Target, a DUF7693 domain-containing protein from Pseudomonas: MSAKPLTAREAYQVLRDIALGIRTMRRLGEKSWIEMYSGMMTVETDGWVITFYNDCESLDYCDSCYCPDGRAYTFDSSQQFGTDPVELLSTWEHGQLEKLLADL

Starting binder, an antibody Fv: VH: QVQLVQSGAEVKKPGASVKVSCKGSGYTFKYNKMHWVRQAPGQRLEWIGEIYPIVNFTYYNQKFKGRVTLTVDISASTAYMELSSLRSEDTAVYYCARGDTNSDKGGAMDVWGQGTLVTVSS VL: DVVMTQSPLSLPVTPGEPASISCRSSQSISDKPILRKLNWYLQKPGQSPQLLIYGVSNRASGVPDRFSGSGSGTDFTLKISRVEAEDVGVYYCMQNFQLPHTFGQGTKVEIK

The predicted pose of the binder on its target:
């Protein structure tokens, strides 16, 4: 049974909190952002589980975001209308989040 | 080496339930999705659903909704698939498969269990 | 549901010759790299499926370079440049860009 959807804007707010230093991340996989170079990296912050796509060391999009309350956001390429939390980031927030991912 | 080992073959009557287990080793079980796929004799592979253990989150193929339940026991690194109200057309080999969400594979099912034959006959 | 259609369904080959398997999806697959979630599996006789190709064209670990994948949009191809006896089995294309994930009918490759 699927949970209520998490909106892209709700997911964005978690990403913003990370960029601002309000939340800290830990990496769930073995490879760092730089070691991976391209691919998916999953992180955990305050019970949230978030998967990012790393495109040649650049943060491209948010593949999924799972809230501790059981709601989830997932990127759906067939239904892409307005749904990427990473595109909601300001330029500064995007750059800061990239830096923090690279430092994990 | 990543390995998925499933429980043994089952013979069931129509209307019964079956629970198949899948034990993972050689990787961090809780950080990776587990998929379930079946193959009836002579038929194509059919995706049943997936579970993400760290968040206990499931997606089901609508075809099986209401009859299938996916669960995990993280401390035992084991996933379970329970299928209820069995019919003869549920006779198939049932596979578990890992989806790696921390690589360039985009969640592709990269490691499969050996399969569990479930036979439903009157 | 996205329907995956393979051709041919049966492919007898002579060892050393090339083989080509077509897969067509009922919905277009995005050109964005990570969203090109079209995979190929081989199920050898009596075995579980094994991943050959992920993301249209990337070979899985341990897969020989005689296997290659290509395609875009709705049309995808798996090629074997020189078939070997160990390559017999059923080949499946699979999409995991939309729920439910779906497989093609399979292409049985066998030595003639």
């Amino acid at each position: 049974m699927s949970a209520k959807p998490l909106t892209a804007r709700e997911a964005y707010q978690v990403l913003r909190d990370i960029a601002l230093g309000i939340r800290t991340m830990r990496r769930l996989g073995e490879k760092s952002w730089i070691e991976m170079y391209s691919g998916m990296m999953t992180v955990e912050t305050d019970g949230w589980v978030i998967t990012f796509y790393n495109d040649c060391e650049s943060l491209d999009y948010c593949d999924s975001c799972y809230c501790p309350d059981g709601r989830a956001y997932t990127f759906d390429s067939s239904q892409q209308f307005g749904t990427d939390p990473v595109e909601l980031l300001s330029t500064w927030e995007h750059g800061q989040l990239e830096k923090l991912l690279a430092d994990l | 080496q990543v390995q998925l080992v499933q429980s043994g073959a089952e013979v069931k009557k129509p209307g019964a339930s079956v629970k198949v287990s899948c034990k993972g080793s050689g990787y961090t079980f809780k950080y990776n999705k587990m998929h379930w796929v079946r193959q009836a004799p002579g038929q194509r592979l059919e995706w049943i659903g997936e579970i993400y253990p760290i968040v206990n989150f499931t997606y089901y193929n609508q075809k099986f909704k209401g009859r299938v339940t996916l669960t995990v026991d993280i401390s035992a690194s084991t996933a379970y698939m329970e299928l209820s109200s069995l019919r003869s057309e549920d006779t198939a080999v049932y596979y578990c498969a890992r989806g790696d969400t921390n690589s360039d594979k985009g969640g592709a099912m990269d490691v499969w269990g050996q399969g569990t034959l479930v036979t439903v006959s009157s | 549901d996205v329907v995956m259609t393979q051709s041919p369904l049966s492919l007898p080959v002579t060892p050393g010759e090339p083989a080509s398997i077509s897969c067509r999806s009922s919905q277009s697959i995005s050109d964005k790299p990570i969203l090109r979630k079209l995979n190929w599996y081989l199920q050898k006789p009596g075995q579980s499926p094994q991943l050959l190709i992920y993301g249209v064209s990337n070979r899985a670990s341990g897969v020989p370079d005689r296997f290659s994948g290509s395609g875009s949009g709705t049309d995808f191809t798996l090629k074997i440049s020189r078939v070997e006896a160990e390559d017999v089995g059923v080949y499946y294309c699979m999409q995991n860009f939309q729920l439910p994930h779906t497989f093609g009918q399979g292409t049985k490759v066998e030595i003639k």

The site lies mostly across the target's strands. CDR-H2 covers Val49, Tyr66 and Ala72, CDR-H3 hydrogen bonds to Met40 and Thr42, and CDR-L1 meets Tyr53, Tyr61, Asp63 and Phe75. Binder residues carry H: or L: for the heavy or light chain, target residues have no prefix, and numbering is sequential along each chain.

Every structure here is predicted and every binding outcome computed, with nothing measured. Each design is built on and compared with the best one so far, called the reference.

## Design 1

Note re H:T101D/H:G106D: weakens predicted affinity for the target. H:Thr101 makes a backbone hydrogen bond to Thr42, whereas H:Asp101 only grazes that residue. H:Gly106 brushes Met40, and H:Asp106 finds no lasting contact. Placing carboxylates near the interface without partners may be costly, though their separate effects are unknown. The starting design remains the reference.

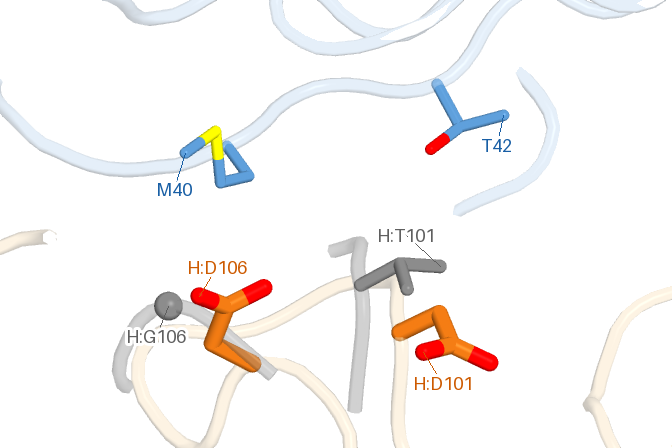
H:T101D/H:G106D near Met40 and Thr42, with old side chains gray, new ones orange and target residues blue. Here and below, any dashes link polar atoms that lie close in one sampled model; the text follows the consensus of the predictions, so the two can differ.

## Design 2

With H:K33F/H:S103I in place, the binder is predicted to fall far below the reference. Beforehand, H:Lys33 hydrogen bonds to Tyr66, and H:Ser103 pairs backbone to backbone with Met40. The variant cannot be placed reliably on the target, so there are no new contacts to explain the loss. Both changes are dropped.

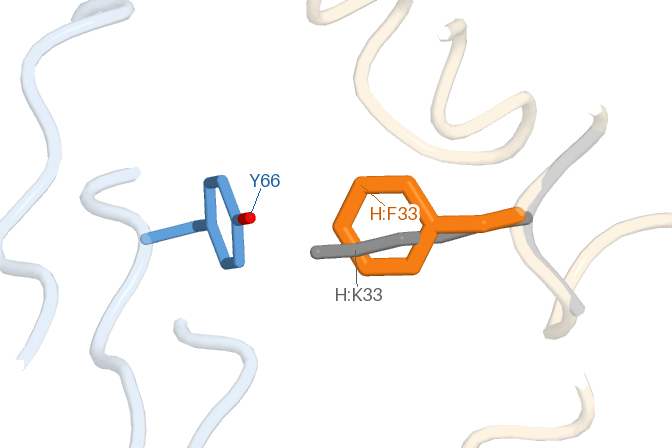
H:K33F beside Tyr66, with the variant laid onto the earlier design's pose.

## Design 3

Variant H:G99A/L:I34A is predicted to be affinity-enhancing. Neither glycine nor alanine at H:99 holds a target contact. L:Ala34 rests against Tyr53 and Tyr61 as the isoleucine does, and H:Asn102 loses a hydrogen bond to Thr42. These contacts do not explain the gain, although replacing glycine could steady the base of CDR-H3. This design becomes the reference.

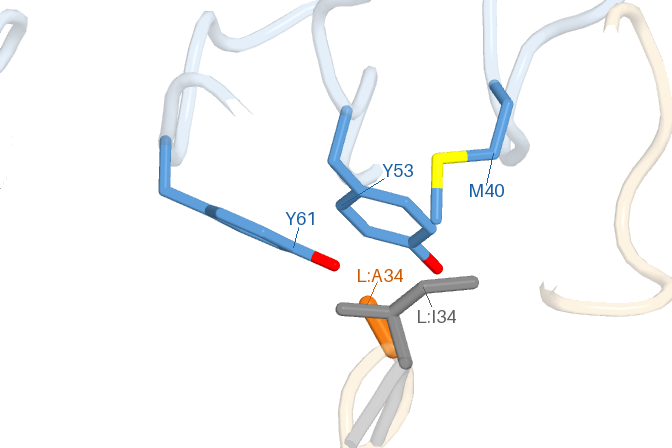
L:I34A with Met40, Tyr53 and Tyr61.

## Design 4

Note re H:I54L/H:G107N: improves computed affinity. In CDR-H2, H:Ile54 touches Leu28 and Val49, while leucine keeps only Val49. In CDR-H3, H:Asn107 hydrogen bonds to Asp63, where glycine has no stable contact. An amide donor suits a carboxylate, so this is a plausible source of the gain, but it is not tested alone.

Elsewhere, H:Tyr59 gains packing and a hydrogen bond with Ser77, and H:Glu50 comes close to the like-charged Asp76. Hydrogen bonds from H:Tyr31 to Arg26 and H:Thr101 to Thr42 go, as does H:Tyr52's contact with Val49. Both changes carry forward.

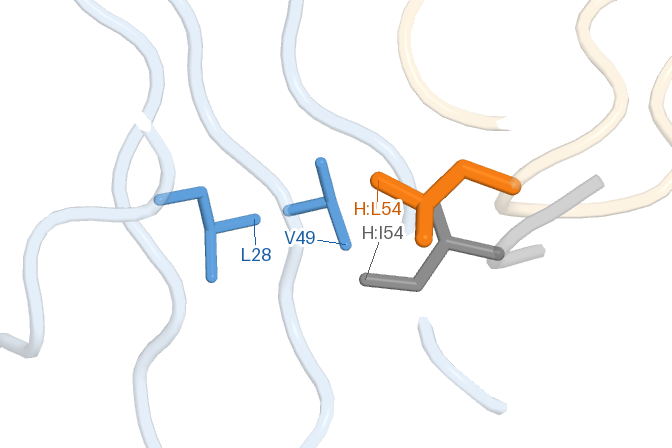
H:I54L next to Leu28 and Val49.

## Design 5

With H:Y52I/H:S103Y in place, the modelled binder underperforms the reference by a wide margin. H:Tyr52 lies against Tyr66, but isoleucine only skims Leu28, Thr42 and Val49. H:Tyr103 gives up serine's backbone bond with Met40 and leans on Lys31. The binder shifts, bringing H:Thr28 to Glu30 and taking H:Leu54 and H:Val55 off Val49. Either the lost ring or the added bulk could be responsible, and neither change is kept.

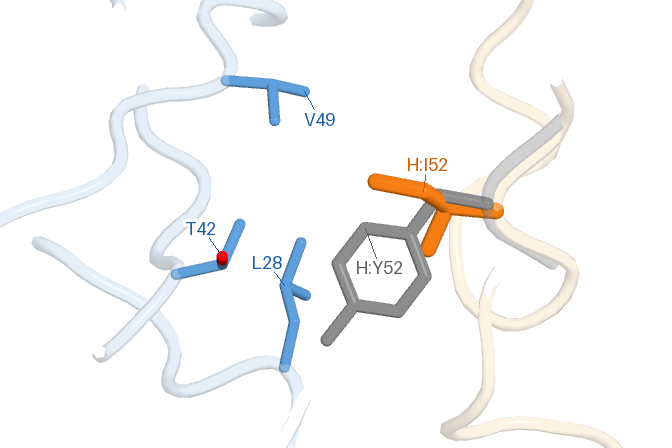
H:Y52I with Leu28, Thr42 and Val49, the old binder laid onto the new pose.

## Design 6

Variant L:F97Y is computed to be affinity-preserving. In CDR-L3, phenylalanine contacts Phe75 and Gln79, and tyrosine retains Phe75. The added hydroxyl makes no hydrogen bond to the target and appears to offer little. The reference stands.

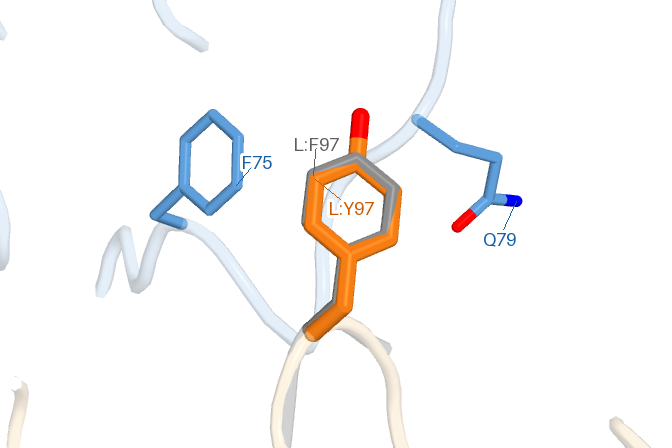
L:F97Y beside Phe75 and Gln79.

## Design 7

Note re H:D104S/H:N107Y: lowers expected affinity. H:Asp104 brushes Ser38, Gly39 and Tyr53, and serine brushes only Ser38 and Gly39. H:Tyr107 still hydrogen bonds to Asp63 and adds packing against it and Met40. H:Tyr52 and H:Asn102 gain packing too, but H:Tyr59 loses its hold on Ser77. A locally richer contact may therefore come at a cost across the interface. The pair is discarded.

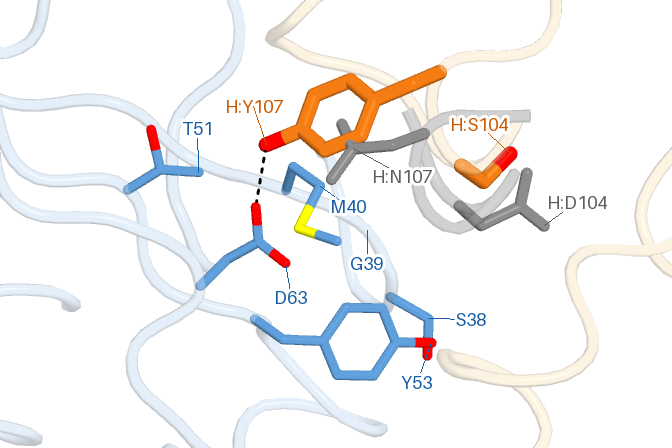
H:D104S/H:N107Y among Ser38, Gly39, Met40, Tyr53 and Asp63.

## Design 8

With H:F57I in place, the binder is predicted to underperform the reference. H:Phe57 covers Tyr66 and Ala72, while isoleucine touches Ala3, Tyr66 and Gly70. Nearby H:Tyr59 loses its hydrogen bonds to Thr74 and Ser77, and H:Asn102 loses one to Thr42. Isoleucine seems to seat this part of CDR-H2 less well than the flat ring does. Phenylalanine stays.

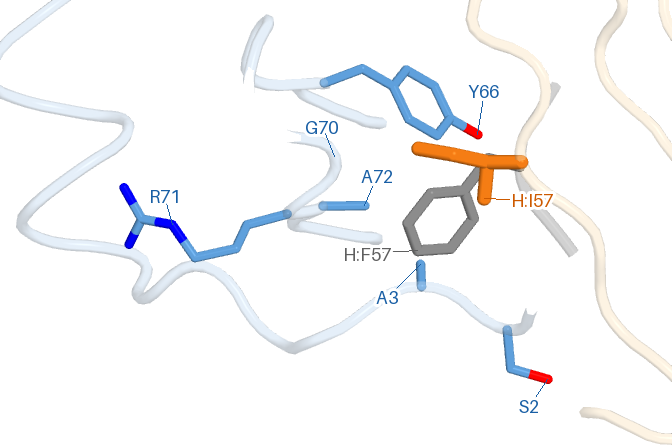
H:F57I with Ala3, Tyr66, Gly70 and Ala72.

## Design 9

Variant H:V55I/L:F97N is modelled as strongly affinity-lowering. H:Val55 spans Val49 and Tyr66, but the larger isoleucine keeps only Tyr66. L:Asn97 trades ring packing against Phe75 and Gln79 for a hydrogen bond to Ser77, which H:Tyr59 no longer contacts. L:Ala34 gains a backbone bond to Tyr61. The new polar contacts apparently cannot replace the lost packing, and the reference is unchanged.

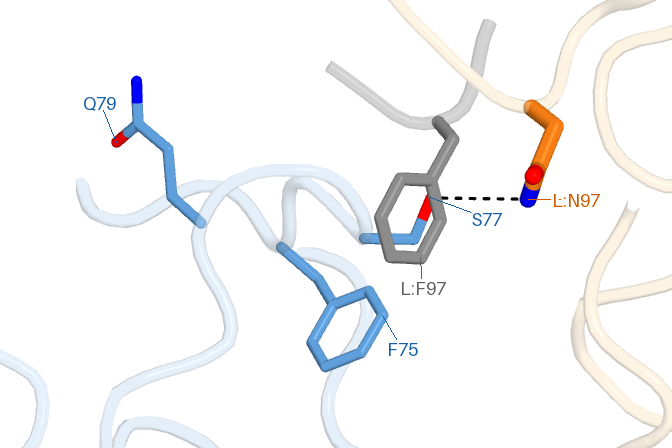
L:F97N near Phe75, Ser77 and Gln79.

## Design 10

Note re H:D104P: improves predicted affinity for the target. Aspartate has only glancing contact with Ser38, Gly39 and Tyr53, whereas proline settles against Met36 on a target helix. H:Thr101 gains backbone and side-chain hydrogen bonds to Thr42 as H:Asn102 loses one, and H:Tyr52 regains Val49. Proline probably helps by offering methionine a nonpolar surface and by restraining CDR-H3. The change joins the reference.

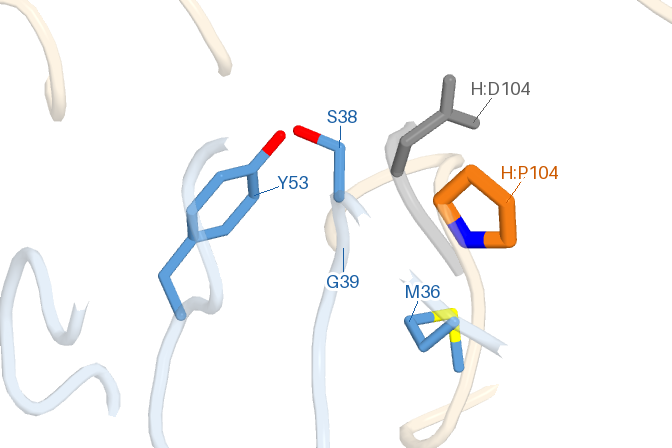
H:D104P with Met36, Ser38, Gly39 and Tyr53.

## Design 11

With H:T101P/L:P33K in place, the binder is expected to outperform the reference. H:Pro101 keeps the backbone bond to Thr42 but lacks threonine's side-chain bond. L:Lys33 preserves proline's packing against Tyr61 and Phe75 and adds salt bridges to Asp84 and Glu87. H:Asn107 also picks up Met40. Lysine fits this spot chemically, since its long stem can lie along the rings while its charged tip reaches the acids. The gain belongs to the pair, and both are adopted.

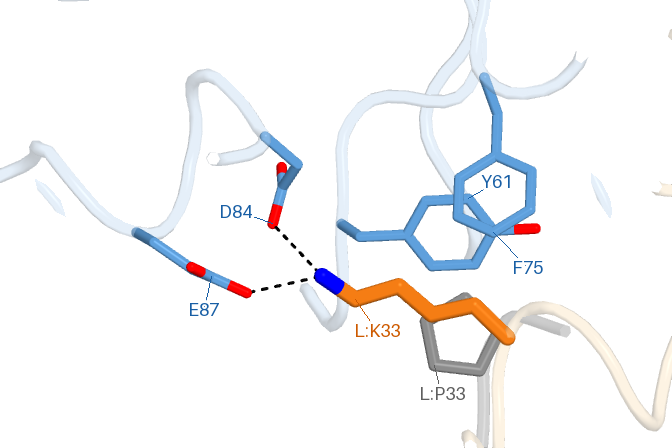
L:P33K with Tyr61, Phe75, Asp84 and Glu87.

## Design 12

Variant H:P101L is predicted to preserve affinity. Leucine makes the same backbone hydrogen bond to Thr42 as proline, though H:Asn107 slips off Met40. A contact made through the main chain may be why such different nonpolar shapes are tolerated. The reference keeps proline.

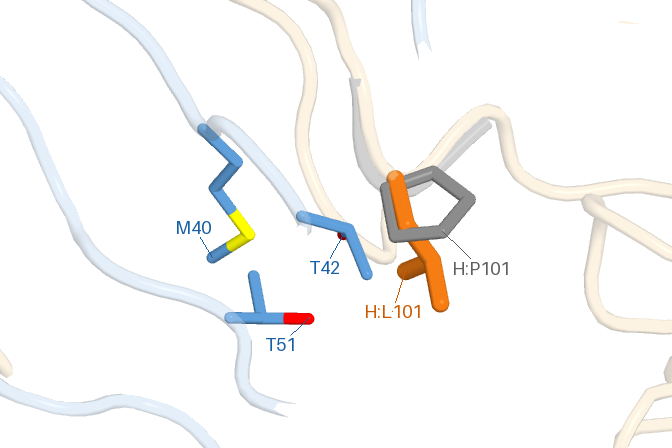
H:P101L near Met40, Thr42 and Thr51.

## Design 13

Note re H:T58M: leaves computed affinity about as is. H:Thr58 only grazes Met1, and the methionine replacing it has no persistent target contact. Although its CDR-H2 neighbours engage the target, this side chain seems peripheral. The change is not retained.

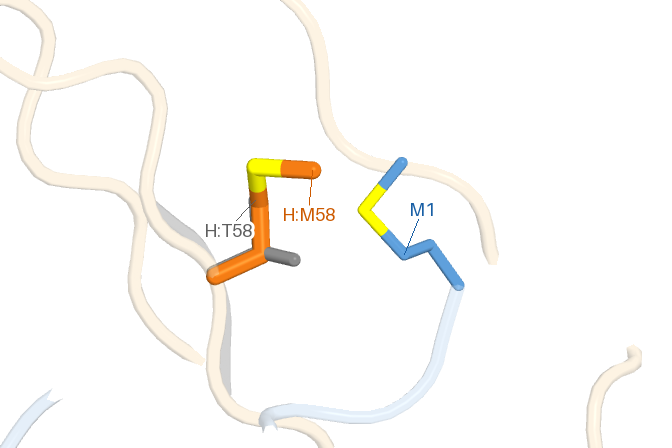
H:T58M beside the target's Met1.

## Design 14

With L:A34I/L:K37R in place, the modelled binder roughly matches the reference. Alanine and isoleucine at L:34 both touch Phe75. L:Arg37 keeps lysine's salt bridge to Asp63 and contact with Phe75, and adds a hydrogen bond to Tyr61. Either basic side chain appears to serve, and the extra bond and bulk bring no clear net benefit. The reference stands.

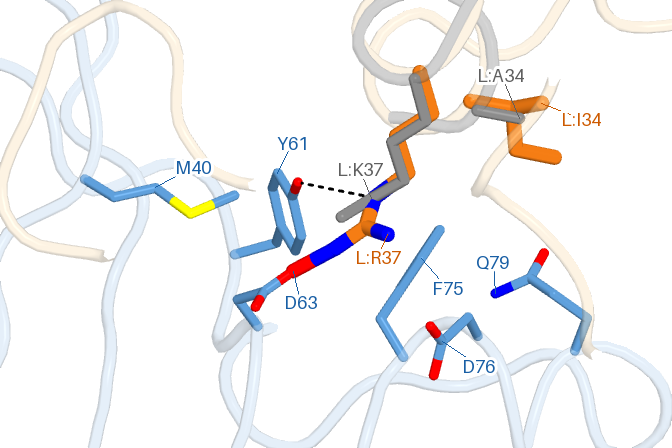
L:A34I/L:K37R with Tyr61, Asp63 and Phe75.

## Design 15

Variant H:V55T/H:S103R is computed to be sharply affinity-lowering. The binder takes a different pose. H:Thr55 leaves valine's place on Val49 and Tyr66 to hydrogen bond with Glu57. H:Arg103 loses the Met40 backbone pairing and forms salt bridges with Asp60, Asp84 and Glu87. Attractive as these look, they belong to another arrangement and do not add to the existing interface. Both changes are dropped.

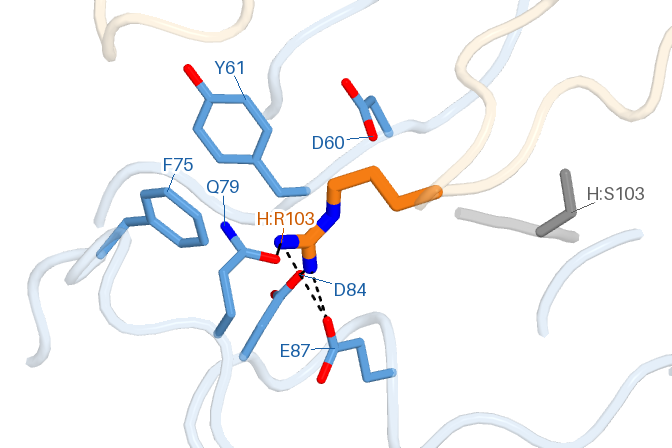
H:S103R with Asp60, Asp84 and Glu87, the old binder laid onto the new pose.

## Design 16

Note re H:K105L/L:K33P: greatly weakens predicted affinity. Neither residue at H:105 holds a target contact. Proline at L:33 loses lysine's salt bridges to Asp84 and Glu87 and its packing against Tyr61 and Phe75, merely brushing Asp60. The pose shifts, and H:Tyr59 loses contacts with Thr74 and Ser77. This supports a role for L:Lys33, although an indirect effect of H:K105L is possible. The reference keeps both lysines.

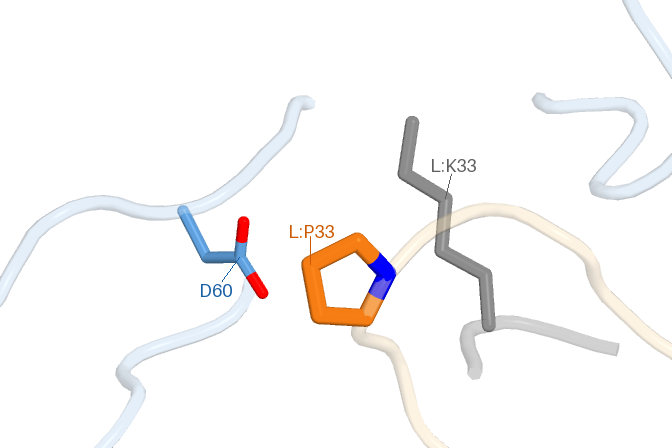
L:K33P near Asp60, the old binder laid onto the new pose.

## Design 17

With H:F57S/H:S103L in place, the binder is predicted to trail the reference by far. It adopts another pose, in which H:Ser57 hydrogen bonds to the target's Glu57 in place of phenylalanine's packing across Tyr66, Gly70 and Ala72. H:Leu103 loses the Met40 backbone bond and finds no steady replacement. Either loss might unseat the binder, and neither change carries forward.

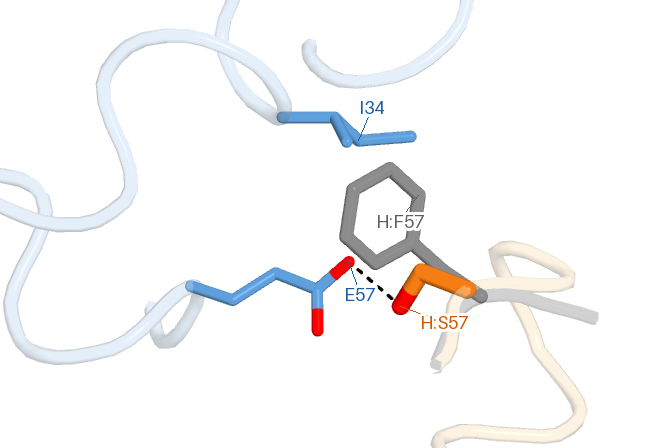
H:F57S with the target's Ile34 and Glu57, the old binder laid onto the new pose.

## Design 18

Variant H:F57V/L:A34G is modelled as affinity-preserving. H:Val57 holds Tyr66 but gives up Gly70 and Ala72, and L:Gly34 only skims Phe75, where alanine packs. H:Tyr59 loses its hydrogen bonds to Thr74 and Ser77. New backbone bonds from H:Thr58 to Ala3 and H:Tyr60 to Ser2 may compensate, so a ring at H:57 is not indispensable. The reference is unchanged.

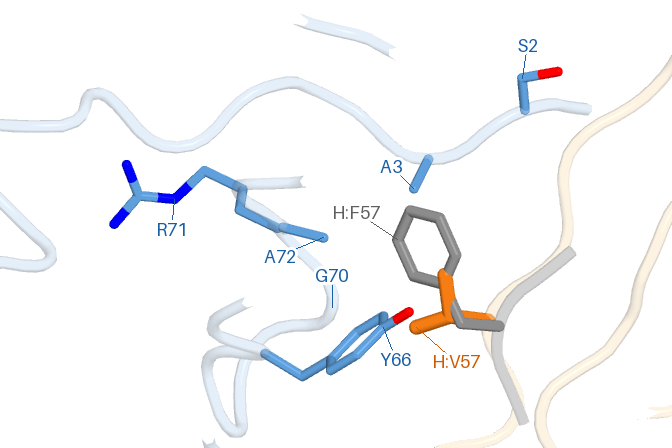
H:F57V with Ser2, Ala3, Tyr66, Gly70 and Ala72.

## Final reference

Design 11 is the best overall, with a confidently modelled interface and predicted binding far better than at the start. It carries H:I54L/H:G99A/H:T101P/H:D104P/H:G107N and L:P33K/L:I34A.

Final sequence: VH: QVQLVQSGAEVKKPGASVKVSCKGSGYTFKYNKMHWVRQAPGQRLEWIGEIYPLVNFTYYNQKFKGRVTLTVDISASTAYMELSSLRSEDTAVYYCARADPNSPKGNAMDVWGQGTLVTVSS VL: DVVMTQSPLSLPVTPGEPASISCRSSQSISDKKALRKLNWYLQKPGQSPQLLIYGVSNRASGVPDRFSGSGSGTDFTLKISRVEAEDVGVYYCMQNFQLPHTFGQGTKVEIK

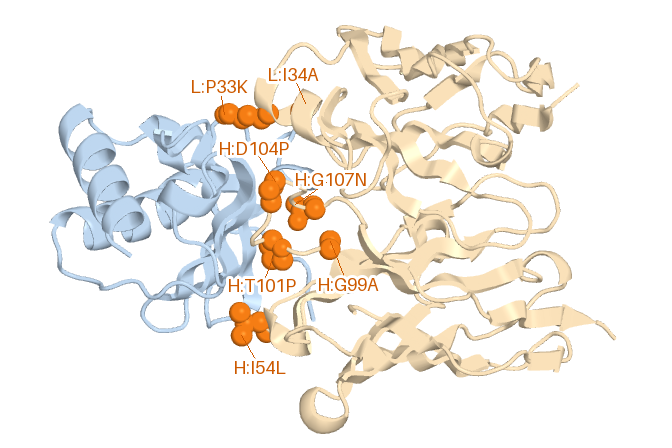
The whole final complex, with the target pale blue, the binder pale orange and side chains that differ from the start as orange spheres.

## What this target wants

The predictions favor a nonpolar and aromatic CDR-H2 face. H:Tyr52, H:Leu54, H:Val55 and H:Phe57 cover the patch around Val49 and Tyr66, while H:Tyr59 hydrogen bonds to Thr74 and Ser77. Shape seems to matter as well: isoleucine at H:57 does worse, yet valine holds level alongside L:A34G.

In CDR-H3, they favor backbone hydrogen bonds along Met40 and Thr42, a small serine at H:103, proline at H:104 against Met36, and asparagine at H:107 facing Asp63. H:D104P is the only gain traced to a single change.

In the light chain, they favor long basic side chains where the target mixes rings with acids. L:Lys33 reaches Asp84 and Glu87, and lysine or arginine at L:37 pairs with Asp63. L:Lys32 meets Asp55 and L:Arg36 meets Asp55 and Asp60, though neither is varied here. Phenylalanine or tyrosine at L:97 suits Phe75.

There appears to be latitude at H:58, at L:34 and among the uncharged residues tried at H:101. The clearest thing to avoid is bulk at H:103, where every replacement comes with a large predicted loss and a moved or uncertain pose, though always beside a second change. With the same caveat, the predictions disfavor adding unpaired acids to CDR-H3, removing the rings at H:52 or L:97, replacing H:Val55, and giving up the lysine at L:33.